User: How does a nanobody grip a site that combines charged helices, a polar loop and a hydrophobic patch? The target is a multidrug transporter from a Desulfobacteraceae bacterium, possibly just one domain.

Target: MEVNKADWKKFRNSLEMWRERYLKRKNNEIRAILGSKDLDETGKFWNIAEFQKTEIKKLRNCLDNYTRSNMTLHMALMKEYGMIDPEDIREFSVEMQKHIERIPFS

Starting nanobody: QVQLVESGGGLVQAGGSLRLSCVVSGSTLIGNQVGWYRQAPGKQRELVAAITSGGVILYVDSVKGRFTISKDNAKKTVYLQMNSLKPEDTADYFCNLGFGYGPGEEVWGQGTQVTVSS

A model of the two together, with the target as the first chain:
Amino acid sequence: MEVNKADWKKFRNSLEMWRERYLKRKNNEIRAILGSKDLDETGKFWNIAEFQKTEIKKLRNCLDNYTRSNMTLHMALMKEYGMIDPEDIREFSVEMQKHIERIPFS
Amino acid sequence: QVQLVESGGGLVQAGGSLRLSCVVSGSTLIGNQVGWYRQAPGKQRELVAAITSGGVILYVDSVKGRFTISKDNAKKTVYLQMNSLKPEDTADYFCNLGFGYGPGEEVWGQGTQVTVSS
Repeated sequence: MEVNKADWKKFRNSLEMWRERYLKRKNNEIRAILGSKDLDETGKFWNIAEFQKTEIKKLRNCLDNYTRSNMTLHMALMKEYGMIDPEDIREFSVEMQKHIERIPFS
Repeated sequence: QVQLVESGGGLVQAGGSLRLSCVVSGSTLIGNQVGWYRQAPGKQRELVAAITSGGVILYVDSVKGRFTISKDNAKKTVYLQMNSLKPEDTADYFCNLGFGYGPGEEVWGQGTQVTVSS
């Protein structure tokens, strides 16, 4: 499906803000692990490593290899992973919103 | 000089099955995004199924449960198993490879026609 030029431009212009907002949350989760009273240093280190391993996969799925042709797929993933929310999606055309809804995760 | 060649299309009765193949040359499938798209006469091309660079598999709702996308990294081949075919699945089916970090480059195959008769 080819998205219109306005939606494509909006998508490209939004990616940095979406990424930074998401990473701010994820970095705060890392700070919480470091501050845990229930983990020793070994536990903190390996919990962060496992957390980052999972989050790196999500970031790559959302942000790598995006094109105008697969933009809808990337937005559906971003929604599923919580990188964007319904308010962000409402900024796009109704056609775009409908196409995203056609890619279910459950 | 990345090239994608689809095969396996044809004429099939409703309820039947077909398996599409897409052979990729000049690139690896590992770390890249692959997908199947289709275009019916007079309509825009639409996503059917994809495997993301991280290995997540996605389907549009109209084919979920009936179609299965898979790949063989060693053979550089992407597959689409299409079961319980319906006349509305009639379309030209295109393989797509997306690669690069951030904004991606993509390559399309020539397409393979699937016709589902009632």

Model: Its CDR3 pairs backbone to backbone with the target's loop at Asn65 and Tyr66, CDR2 hydrogen-bonds to target Asn61, and binder Leu47 and Leu58 cover the patch around target Leu73. Numbering is sequential along each chain, not an antibody scheme. All structures and binding changes here are computed, not measured.

User: With that nanobody as the baseline, what does G100R/Y101E do?

Model: It ranks lower, with no reliable pose. Binder Gly100 normally hydrogen-bonds to target Asn65, while Tyr101 bonds to target Arg60 and rests on Asp64. Arginine may crowd the loop, or glutamate may repel Asp64.

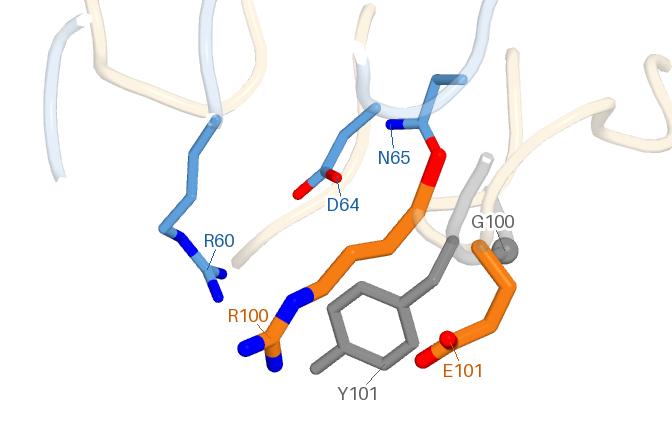
G100R/Y101E near target Arg60, Asp64 and Asn65, with old side chains gray, new ones orange and target residues blue. The close-ups each come from a single predicted structure, whose polar contacts are dashed; the description keeps to bonds found in a majority of the models.

User: What about S53N/G104S?

Model: This step scores below the baseline, and its placement is uncertain. Binder Ser53 only grazes the target, whereas Gly104 pairs with the backbone of target Tyr66. That makes the glycine the likelier culprit, though the mutations aren't separated.

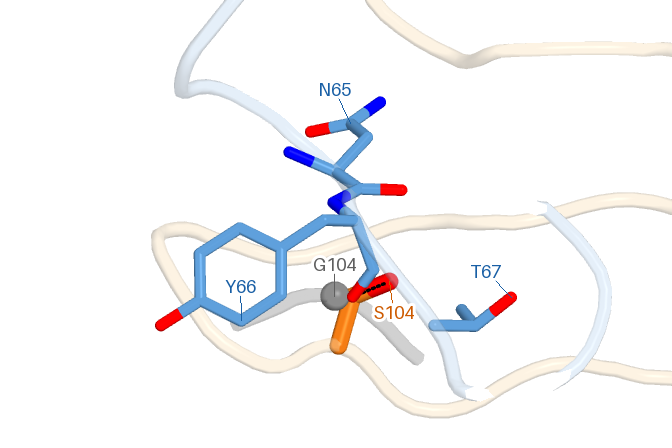
G104S beside target Asn65, Tyr66 and Thr67.

User: And G104M/E106H?

Model: The pair is expected to hurt, and no dependable complex emerges. It puts at risk both Gly104's backbone pairing and the hydrogen bonds from binder Glu106 to target Thr67 and Ser69.

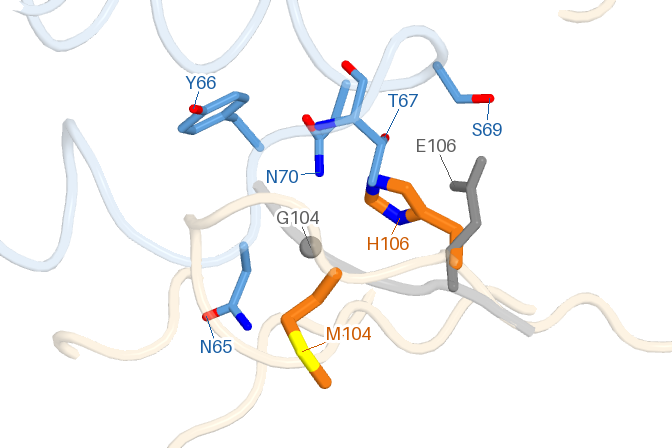
G104M/E106H laid onto the earlier design's pose, near target Asn65, Tyr66, Thr67, Ser69 and Asn70.

User: How does G102F fare?

Model: It is less likely to bind, by the model, which cannot place it confidently. Binder Gly102 pairs with the backbone of target Asn65 and Tyr66, an approach that may leave no room for a ring.

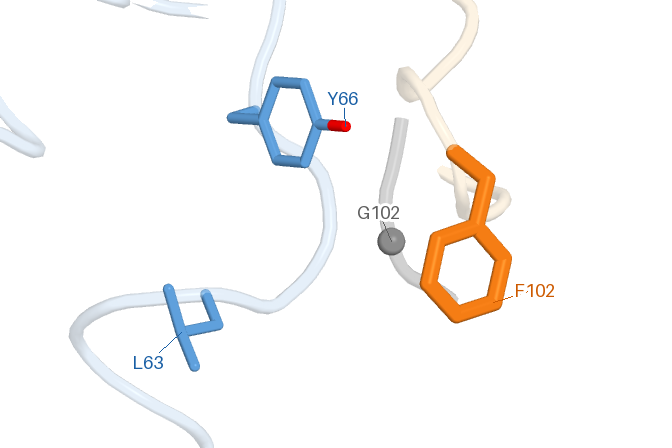
G102F near target Leu63 and Tyr66.

User: What happens with G55S in CDR2?

Model: It is predicted to be neutral. Either residue merely brushes target Asn61, so the hydroxyl seems to add little. The baseline stays.

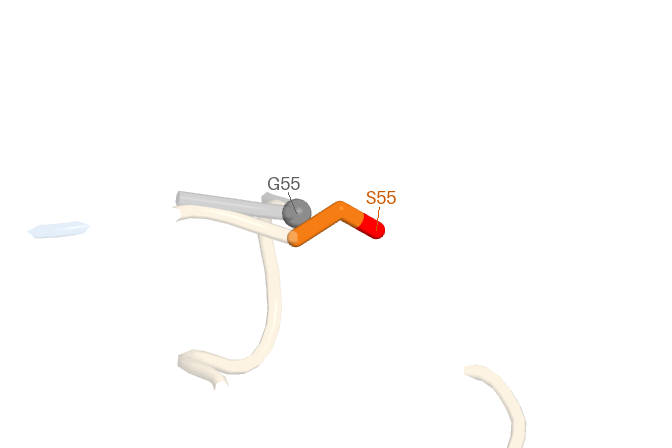
G55S, with no target residue close enough to draw.

User: And F99A/P103A?

Model: It ranks about level and isn't kept. Binder position 99 loses a backbone hydrogen bond to target Asn65, Ala103 lies against target Tyr66 as proline does, and Gly102 gains a backbone bond to target Asp64. Neither original side chain looks essential.

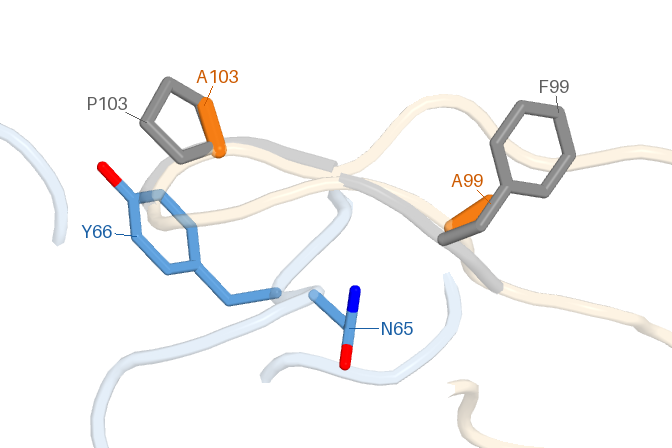
F99A/P103A beside target Asn65 and Tyr66.

User: What does G98E do?

Model: It is predicted to be deleterious, leaving no trustworthy pose. Binder Gly98 sits just within reach of target Asn65, where glutamate may be too long, or costly to shield from water.

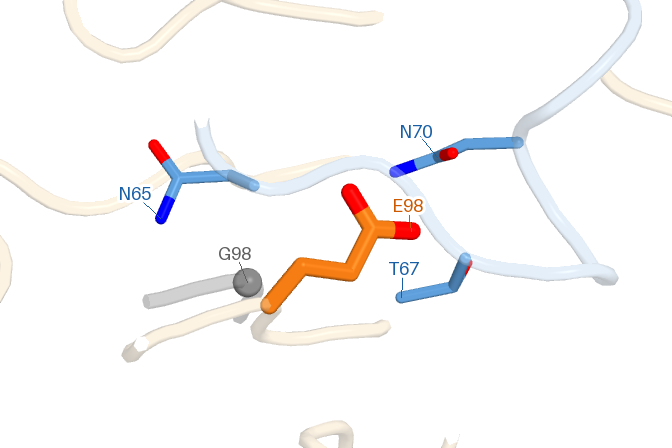
G98E near target Asn65, Thr67 and Asn70.

User: How about Y101R/P103E?

Model: It scores far above the baseline and replaces it. Binder Arg101 trades tyrosine's hydrogen bond to target Arg60 for a salt bridge with Asp64. Glu103 still leans on target Tyr66, adds a backbone hydrogen bond to it and reaches Trp8, while Gly102 bonds to Asp64. Charge pairing and broader packing may both contribute.

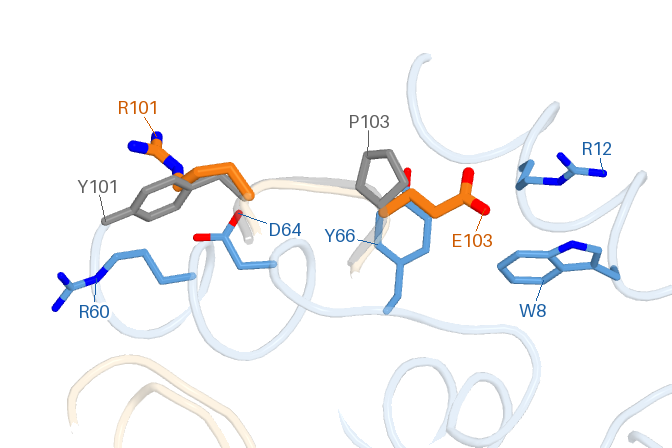
Y101R/P103E among target Trp8, Arg12, Arg60, Asp64 and Tyr66.

User: What if E103T follows?

Model: That ranks lower. Threonine adds a hydrogen bond to target Tyr66 but no longer reaches Trp8, and binder Gly102 loses its bond to target Asp64. Glutamate's length or charge seems worth more than the extra bond.

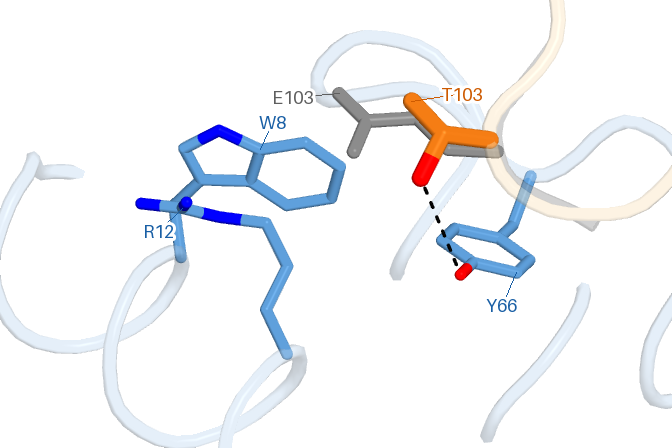
E103T near target Trp8, Arg12 and Tyr66.

User: And L58F/G102R?

Model: It is expected to hurt badly. Binder Phe58 covers the same target residues as leucine: Leu73, Leu77, Ile103 and Phe105. The binder's new Arg102 keeps the backbone bonds but approaches target Arg19. Repulsion could outweigh a salt bridge gained elsewhere, though the larger Phe58 may share the blame.

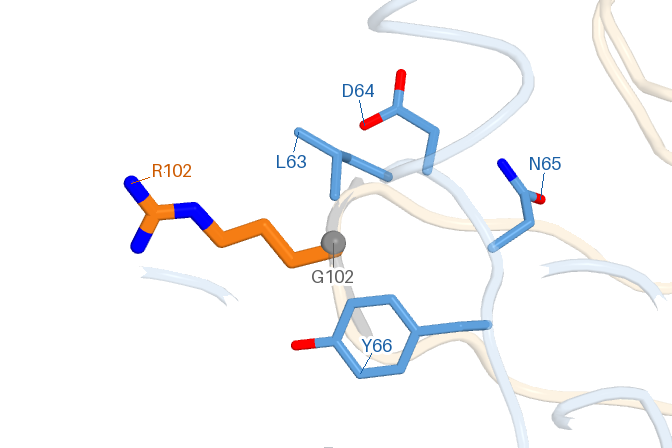
G102R beside target Leu63, Asp64, Asn65 and Tyr66.

User: What comes of G31R/G54Y?

Model: The pair is predicted to be beneficial and becomes the baseline. Binder Tyr54 keeps glycine's backbone hydrogen bond to target Asn61 and adds packing against Lys57 and Arg60, whose long side chains suit a ring. Binder Arg31 makes no lasting contact, so tyrosine is the more plausible, but unproven, contributor.

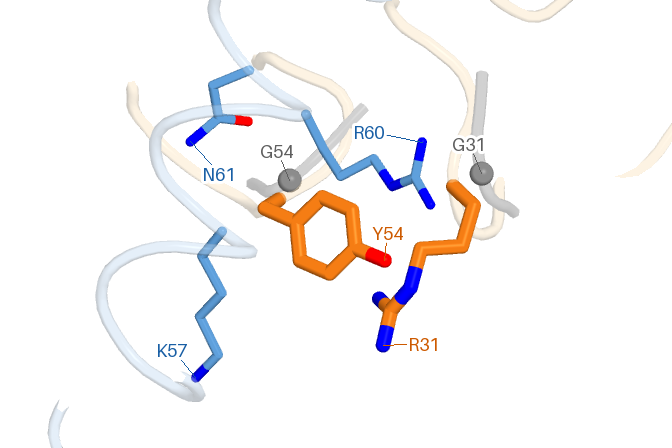
G31R/G54Y with target Lys57, Arg60 and Asn61.

User: Then S53Q/Y54E?

Model: It scores about the same, so the baseline holds. Binder Glu54 keeps the packing and forms a salt bridge with target Arg60, and Gln53 hydrogen-bonds to target Asn65. However, binder Arg31 now nears Arg60 and Thr52 stops packing on target Asn61, perhaps cancelling the gains.

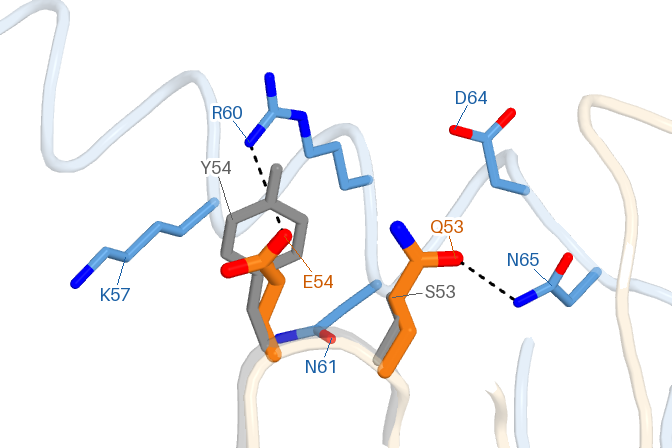
S53Q/Y54E near target Lys57, Arg60, Asn61, Asp64 and Asn65.

User: What about Q33A in CDR1?

Model: It scores below the baseline. Binder Gln33 lightly touches target Asn65, Asn70, Leu73 and His74, and alanine skims only Asn65. Those light contacts may matter, since new ones from binder Tyr37 and Ala50 don't compensate.

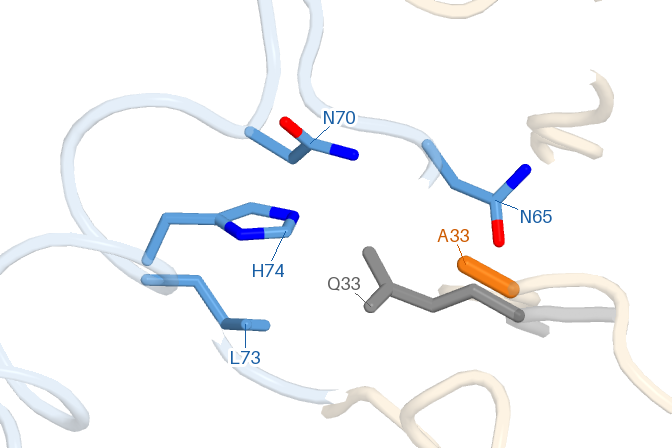
Q33A facing target Asn65, Asn70, Leu73 and His74.

User: And Q33T/Y54T?

Model: The predicted effect is neutral, and neither is kept. Binder Thr33 hydrogen-bonds to target Asn65, while Thr54 retains the packing on target Lys57 and Arg60 and adds a bond to Asn61. In this combination, position 54 needs no ring.

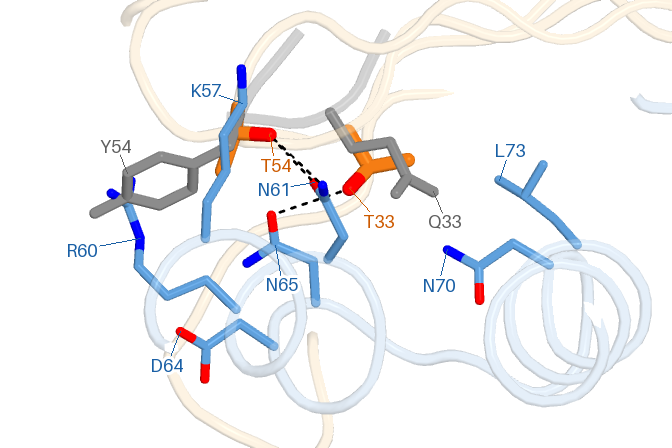
Q33T/Y54T among target Lys57, Arg60, Asn61, Asp64, Asn65, Asn70 and Leu73.

User: How does T52S/L58M do?

Model: It ranks alongside the baseline, which stays. Binder Ser52 keeps the hydrogen bond to target Asn61 but loses the packing, and flexible Met58 covers the same hydrophobic patch as leucine.

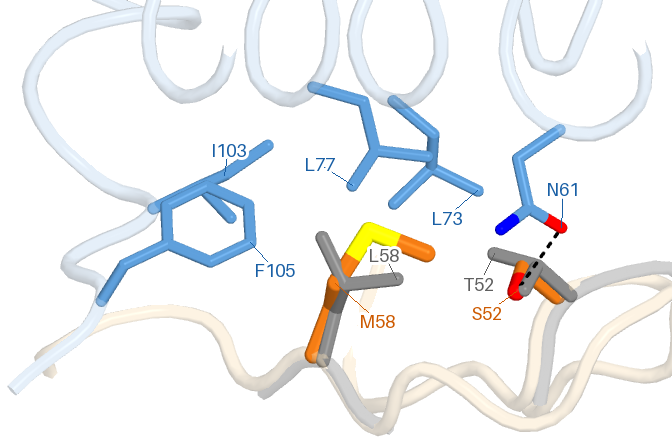
T52S/L58M with target Asn61, Leu73, Leu77, Ile103 and Phe105.

User: What does Y54Q/G100L give?

Model: A design far less likely to bind, by the model, and without a credible pose. Binder position 54 has accepted varied residues, so suspicion falls on leucine disrupting Gly100's backbone pairing with target Asn65.

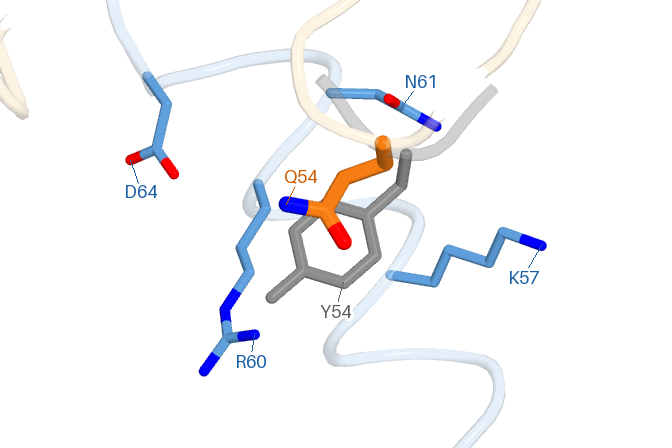
Y54Q near target Lys57, Arg60, Asn61 and Asp64.

User: And E106H by itself?

Model: It ranks far lower. Histidine still rests on target Thr67 but loses glutamate's hydrogen bond to Ser69, and new contacts from binder Gln33 don't rescue it. A carboxylate probably suits these hydroxyl-bearing residues better.

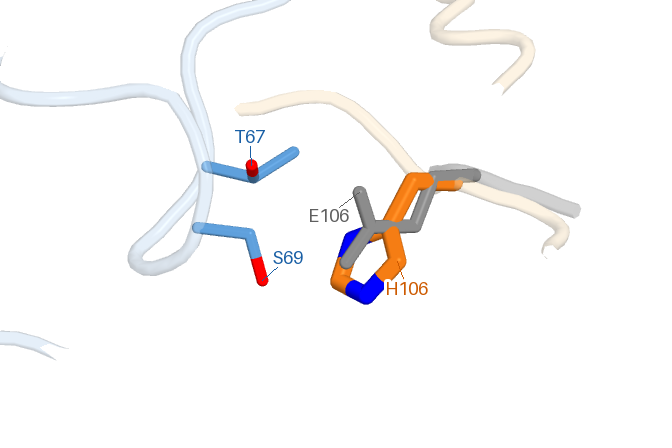
E106H beside target Thr67 and Ser69.

User: What about G98A?

Model: It is expected to help and joins the baseline. Binder Ala98 extends glycine's light contact with target Asn65 to Thr67 and Asn70, and binder Trp108 settles on target Ser69. A methyl may fill a gap too small for glutamate, or steady CDR3.

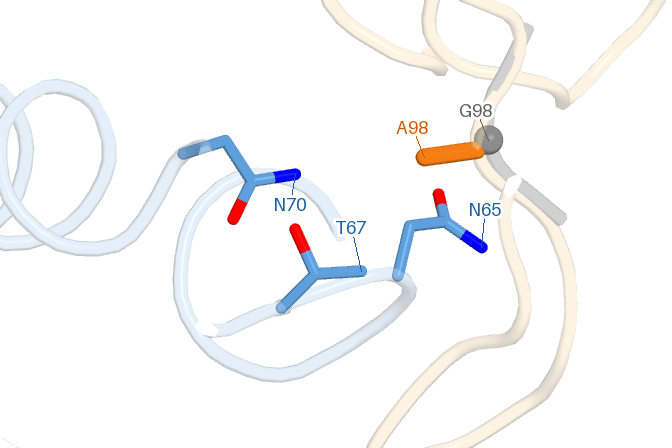
G98A near target Asn65, Thr67 and Asn70.

User: And R101F/E103D?

Model: This step is predicted to be deleterious. Binder Phe101 removes a like charge near target Arg60 but gives up the packing on Asp64. The shorter Asp103 holds target Tyr66 yet misses Trp8, as threonine does. Either loss could be responsible.

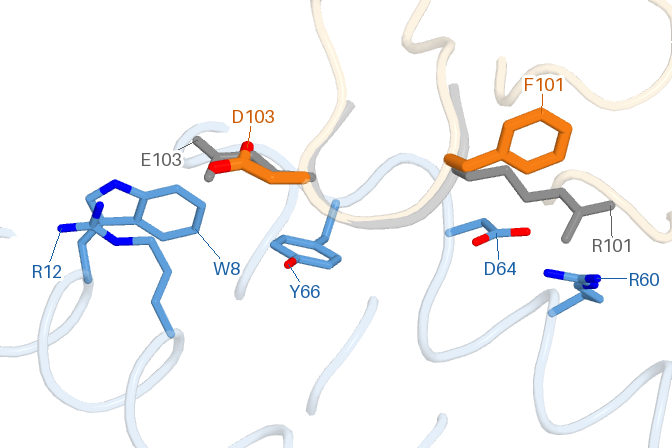
R101F/E103D among target Trp8, Arg12, Arg60, Asp64 and Tyr66.

User: Which design comes out best?

Model: The one carrying G31R/G54Y/G98A/Y101R/P103E, which ranks far above the start and has a confidently predicted interface.

Its sequence: QVQLVESGGGLVQAGGSLRLSCVVSGSTLIRNQVGWYRQAPGKQRELVAAITSYGVILYVDSVKGRFTISKDNAKKTVYLQMNSLKPEDTADYFCNLAFGRGEGEEVWGQGTQVTVSS

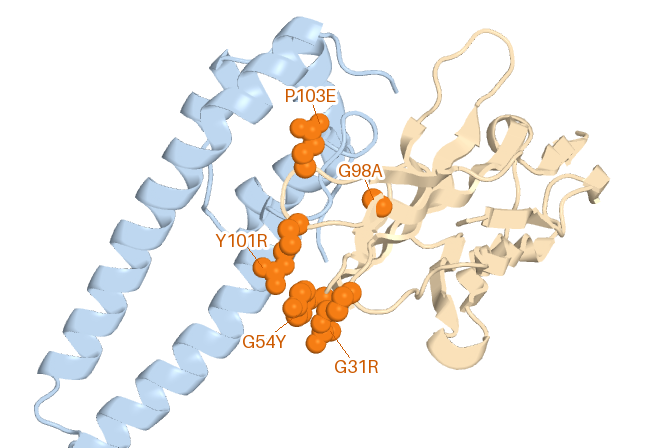
The final complex, with the target pale blue, the binder pale orange and side chains that differ from the start as orange spheres.

User: So what does this target want from a binder?

Model: The predictions favor a CDR3 lying closely along the backbone of target Asn65 and Tyr66, with glycines at binder positions 100, 102 and 104 and a small alanine at 98. They favor Arg101 beside target Asp64, Glu103 reaching target Trp8 and Tyr66, and Glu106 bonding to target Thr67 and Ser69.

Outside CDR3, they favor a polar side chain at binder position 33, a hydroxyl at 52 for target Asn61, a side chain at 54 that packs on target Lys57 and Arg60, and leucine or methionine at 58 on the hydrophobic patch.

They disfavor replacing those three glycines, although only 102 is changed alone. They also count against glutamate at binder position 98, alanine at 33, shorter residues at 103 and histidine at 106.